A tryptophan, set in a helix near a group of methionines and valines, was the most distinctive residue of the site addressed on the target, a DUF2384 domain-containing protein from Burkholderiales. The binder was a 72-residue helical miniprotein. All structures, and every shift in binding described here, came from computation and not from experiment.

Target sequence: MSITGYGGSGAPRVPREAPAAKAAAPVAATDYLGVYQAGPMERIRLVKSGVPASALDAMARSMAVSKEKLVGTLGLPRATVDRKSRENKALSPDEGSRVLGMSRLVGQVQAMVQESGRPEGFDAATWVARWLERPLPALGGQRPAELMDTPEGQALVADLVARMQSAAYA

Starting binder: MSSREEIEEEFDAYYEARLELLEAMYAALRRRIRSGGGSSSDRRRLRAIESQIRYARDFRRRFRRALRRARR

Below, swaps and residues numbered up to 72 belong to the binder, and residues numbered above 100 belong to the target. In the starting model, the binder's first helix ran along the site. E10 and F11 met the target's P135–P137 loop, Y14 and R18 lay against M164, and L21 rested on the tryptophan, W127. Further along, A24 and M25 covered V113, and A28 through R32 faced the S116–E120 stretch. The second helix contributed a hydrogen bond from R45 to S116. Each variant was built on the best design so far and compared with it.

The first variant combined Y14G, L21F and Q52F and scored below the starting design. F21 reached beyond W127 to V109, M112, V113 and M164, and F52 lay across Q165, S166 and A167, where glutamine had made only glancing contact. Glycine at 14, however, gave up the tyrosine's contact with M164, and the hydrogen bond from E20 to W127 disappeared. Removing an aromatic ring and placing flexible glycine in a helix may have outweighed the added contacts.

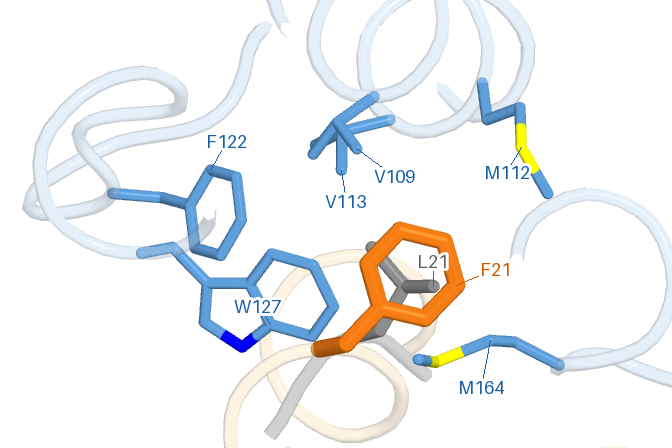
L21F near target V109, M112, V113, W127 and M164, with the old side chain in gray, the new one in orange and target residues in blue. In every panel, a dashed line is a polar contact in that particular model; the text follows the consensus of the predictions, so the two can differ.

A13G, Y14K and R18E together gave a large predicted loss, and the variant could not be placed reliably on the target. Y14 and R18 had both rested against M164, and R18 had donated hydrogen bonds to the backbone of M164 and S166. Glutamate cannot donate such bonds, and lysine is a poor substitute for a ring against methionine, so either swap could have contributed.

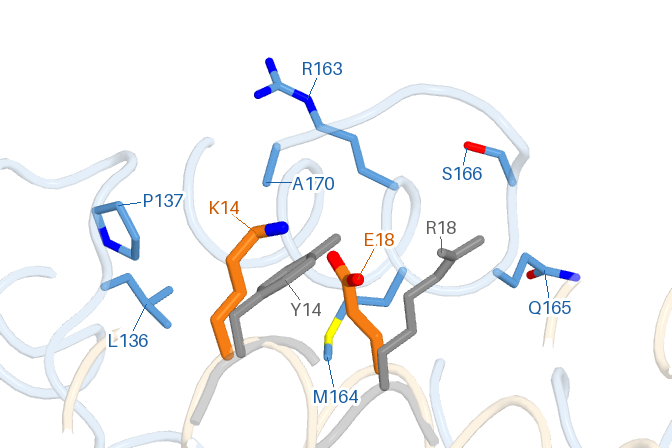
Y14K and R18E near target P137, M164 and S166, with the variant laid onto the earlier design's pose.

The set E10S, Y14E, R18Q and Q52L also scored far below the starting design and yielded no dependable model of the complex. It altered the side chain lying along P135–P137 as well as both that covered M164. A carboxylate in place of Y14 seemed the poorest match to that nonpolar surface, although its effect was not isolated.

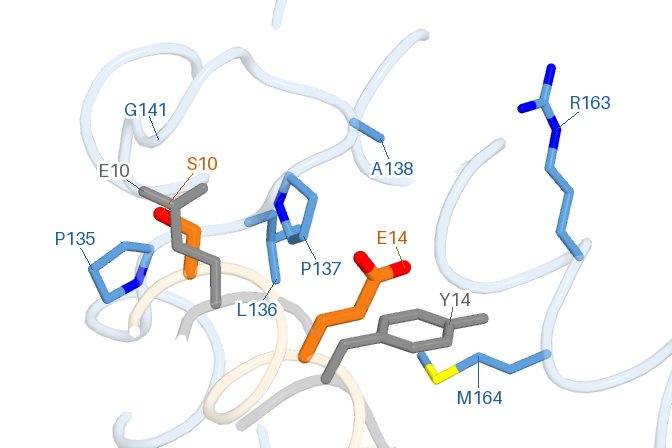
E10S and Y14E near target P135, L136, P137 and M164.

Y15L, L21D, A28L and R32N were predicted to diminish binding sharply, leaving the binder's position uncertain. L21 had lain against W127, and aspartate would bring a charge to that hydrophobic patch. A28 had sat close to G117, where leucine might not fit, and R32 had touched S116. Y15 had made no lasting contact with the target.

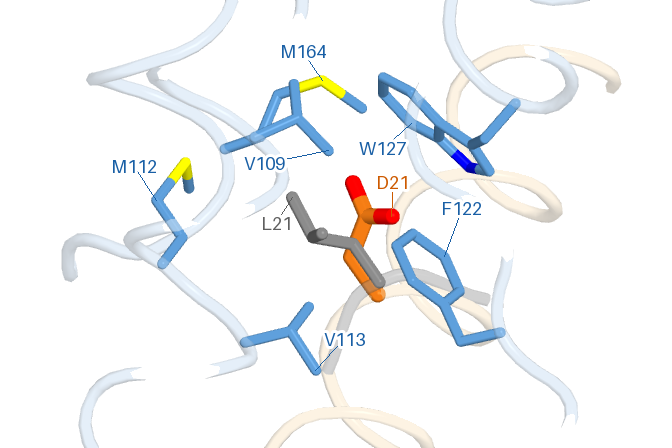
L21D among target V109, M112, V113, F122, W127 and M164, with the variant laid onto the earlier design's pose.

A variant carrying R18F, A24V, L29Y and R45T underperformed badly in silico, again without a trustworthy binding position. Phenylalanine could not replace the hydrogen bonds from R18 to the target backbone, and threonine was probably too short to reproduce the one from R45 to S116. The other swaps added bulk where A24 had met V113 and F122 and where L29 had met S116.

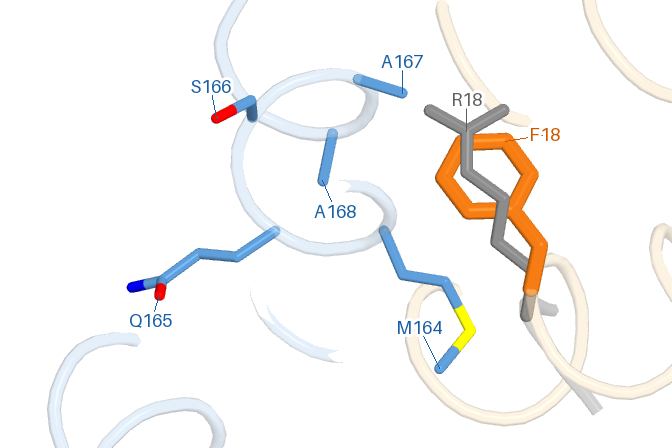
R18F beside the target stretch from M164 to A168.

With E16K, L21F and R31Y, the predicted loss was again large and the arrangement of the complex unresolved. E16K replaced the salt-bridge partner of the target's R134 with a like charge, which could have been repulsive. R31Y removed the arginine that had paired with E120 and bonded to the backbone of R118. L21F enlarged the side chain at W127, and it had now appeared in two losing variants without being tested alone.

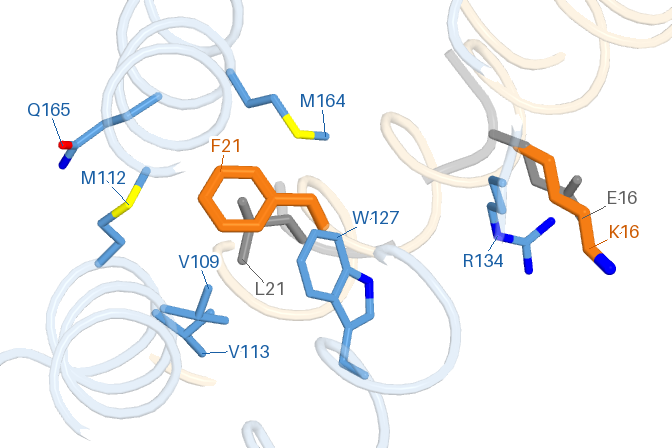
L21F and E16K near target V113, W127, R134 and M164.

The pair E10S and Y14M scored far below the starting design. Serine kept contact with P135 alone, whereas glutamate had also reached L136 and P137. M14 lay against L136 and P137 instead of M164, and E20 lost its hydrogen bond to W127. Uncovering M164 was a plausible cost, though these modest changes did not fully explain so large a drop.

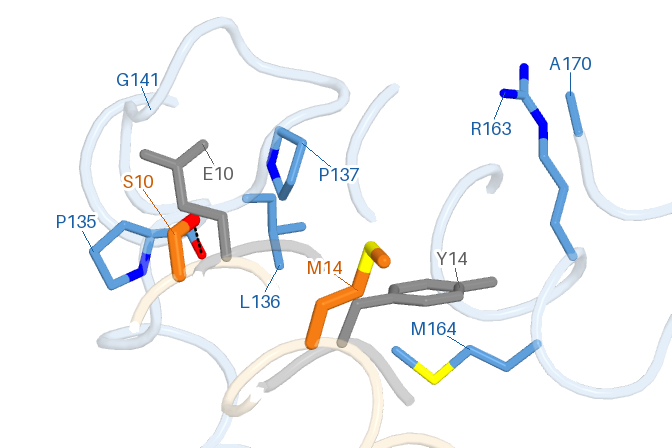
Y14M and E10S near target P135, L136, P137 and M164.

E10S, R18Q, L29A and Q52L left predicted binding essentially unchanged, so the starting design was kept. S10 only grazed the proline loop, but Q18 still lay against M164 and bonded to its backbone, while losing the bond to S166. A29 retained contact with S116, and L52 settled against Q165, S166 and A167. Three of these swaps had appeared earlier with Y14E in a variant that fared far worse, which pointed to Y14E as the likely liability there.

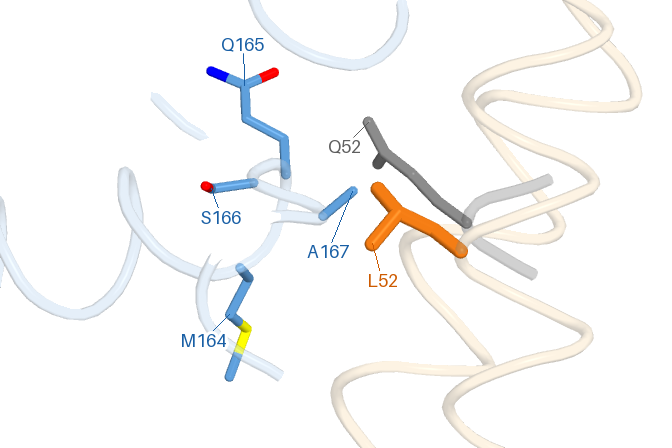
Q52L beside target Q165, S166 and A167.

Combining A28W with R45M produced a steep predicted loss and no credible docked structure. Alanine at 28 had fitted closely against G117, a residue with no side chain, and the much larger indole probably lacked room against that backbone. Methionine at 45 also removed the group that had hydrogen-bonded to S116, so the two effects could not be separated.

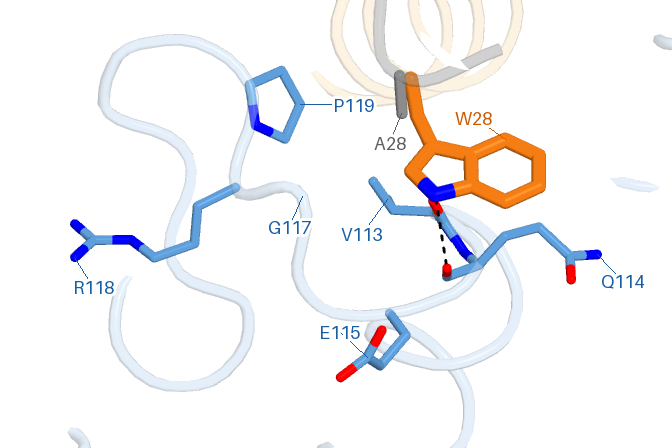
A28W near target V113, G117, R118 and P119.

Y15I, L29H and R32E were predicted to diminish binding greatly. H29 stayed against S116 and added hydrogen bonds to its backbone, while E32 touched G117 instead of S116. Neither residue at position 15 engaged the target consistently. The contacts did not account for the loss, although a new negative charge near the target's E115 and E120 may have been unfavorable.

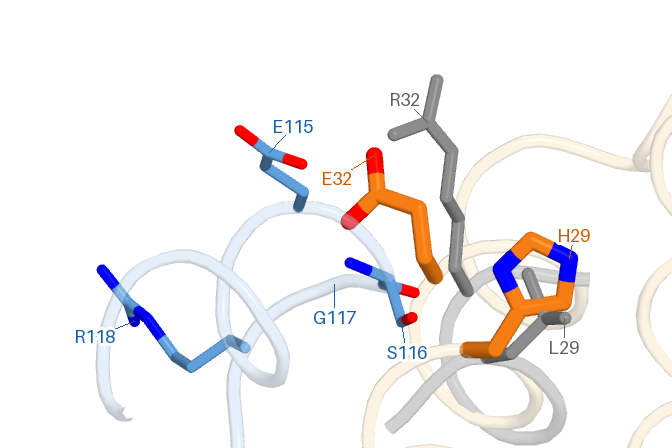
R32E and L29H beside the target stretch from E115 to R118.

The variant with E16T, R31A and Q52L outperformed the starting design in silico and became the best design so far, with all three swaps carried forward. L52 lay against Q165 and S166, which glutamine had scarcely reached, and M25 gained contact with M112. T16 gave up the salt bridge to R134, and A31 lost the links to R118 and E120. Those polar contacts were evidently dispensable in this combination, perhaps because exposed ion pairs compete with water. The leucine may have helped, but no variant isolated it.

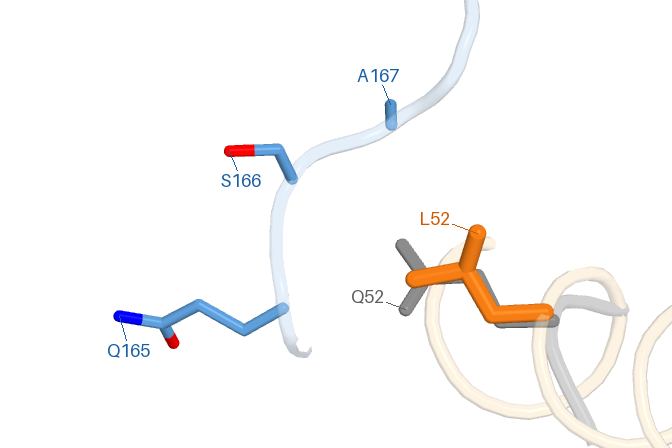
Q52L alongside target Q165, S166 and A167.

Adding A13N, A17G, R18Q and L29A brought a further predicted gain, and this variant became the best design so far. Position 13 had formed a backbone hydrogen bond to R134; as asparagine, it lay against R134 and bonded to the backbone of P135. Q18 preserved the arginine's contact and hydrogen bond with M164. G17 largely gave up the alanine's contacts with W127, W131 and R134, while A29 brushed S116 and G117, where leucine had made no stable contact in the preceding design. A28 also gained a backbone-to-backbone hydrogen bond with R118. Smaller side chains may have let the helix seat more closely, but the credit belonged to the set.

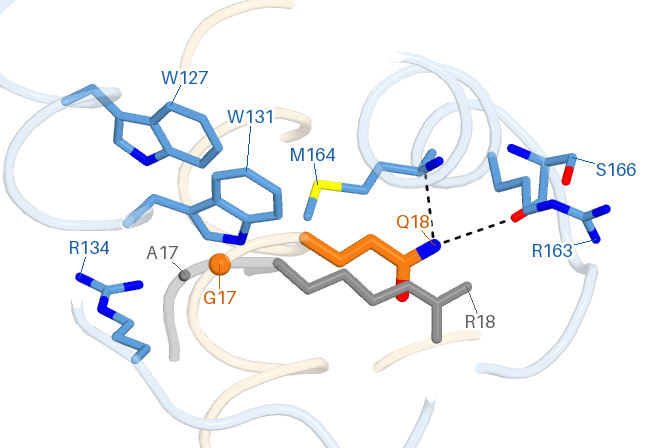
R18Q and A17G near target W127, W131, R134 and M164.

G17W, M25Q, A28N and R32M scored below the best design so far. The binder shifted, with W17 lying against W127, R130, W131 and R134, all far more substantially engaged than by glycine. Q25 kept M112 and V113 and bonded to Q165 but left S116. N28 bonded to the backbone of V113 and Q114, giving up the alanine's close fit along S116–R118, and M32 lost G117. At the other end, E10 lost L136 and G141, and N13 lost R134. The added bulk may have displaced the helix from both loops.

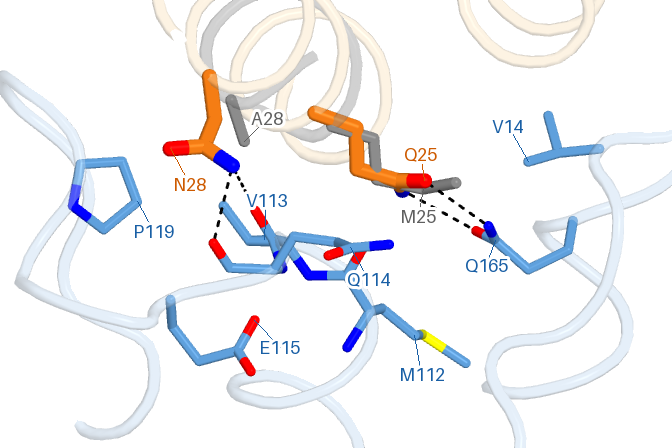
A28N and M25Q near target M112, V113, Q114 and Q165, with the old binder laid onto the new pose.

E10S together with F63V was predicted to boost binding, and the pair was carried into a new best design so far. Serine kept L136 and P137 but no longer reached P135 or G141, while Y14 gained contact with P137. Position 63, in the second helix, had no persistent target contact before or after. The contacts offered no clear explanation, and E10S had appeared in losing and neutral variants too, so any benefit from it probably depended on context.

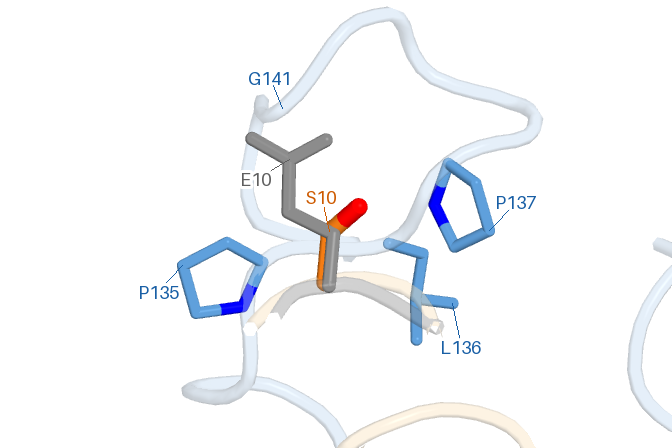
E10S beside target P135, L136, P137 and G141.

Y14M with R32S underperformed the best design so far in silico. Tyrosine had spanned P137, M164 and A170 and bonded to the backbone of A168. Methionine kept P137 and A170 and gained Y169, but lost M164 and the bond to A168. S10 also lost L136, and Q18 lost its bond to the S166 backbone. S32 still touched G117, as arginine had, which made position 14 the likelier source of the loss.

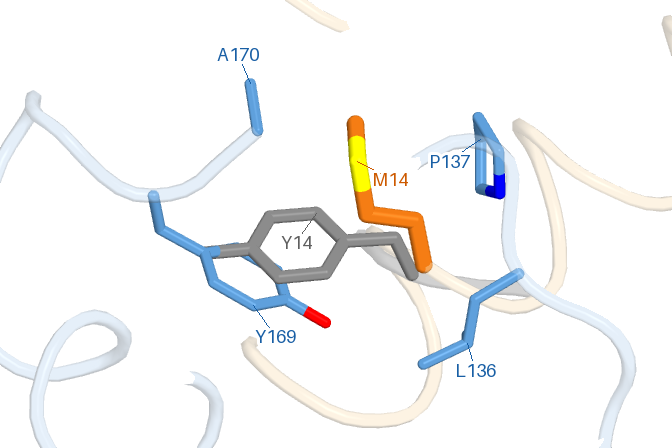
Y14M near target L136, P137, Y169 and A170, with the old binder laid onto the new pose.

The best design overall carried E10S, A13N, E16T, A17G, R18Q, L29A, R31A, Q52L and F63V. It scored far above the starting design, and its interface was predicted with confidence.

Final binder: MSSREEIEESFDNYYTGQLELLEAMYAAARARIRSGGGSSSDRRRLRAIESLIRYARDFRRRVRRALRRARR

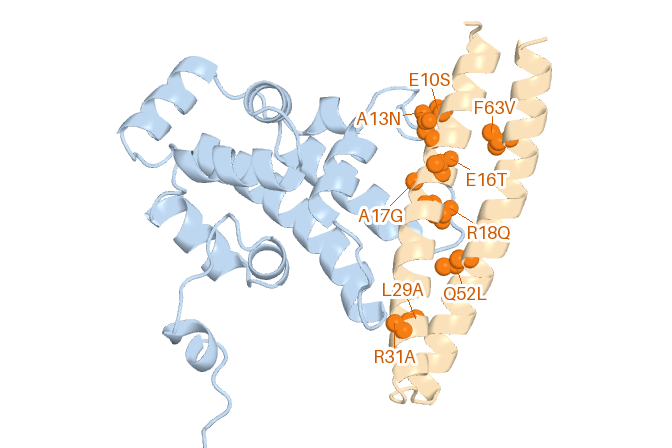
The whole final complex, with the target in pale blue, the binder in pale orange and side chains that differ from the start as orange spheres.

The predictions favored a helix that covered the target's hydrophobic center with moderately sized nonpolar side chains: L21 against M112, W127 and M164, A24 against V113 and F122, and M25 against M112 and V113. They favored tyrosine at 14, bridging P137 and M164, since every variant that replaced it lost ground. Position 18 suited a hydrogen-bond donor, glutamine or arginine, able to reach the backbone around M164. Position 28 suited alanine, small enough to lie against S116–R118.

At the margins, the best model placed S10, F11 and N13 along the target's R134–P137 loop and L52 against Q165–A167. The original salt bridges from 16 and 31 were dispensable, with E20 and R34 pairing with R134 and E120 in the final model. The predictions argued against charge at 14 or 21, acid at 18 and bulk at 28, and no variant that replaced R32 or R45 improved. Because swaps always came in groups, these preferences remained inferences, but added contacts alone did not ensure a predicted gain.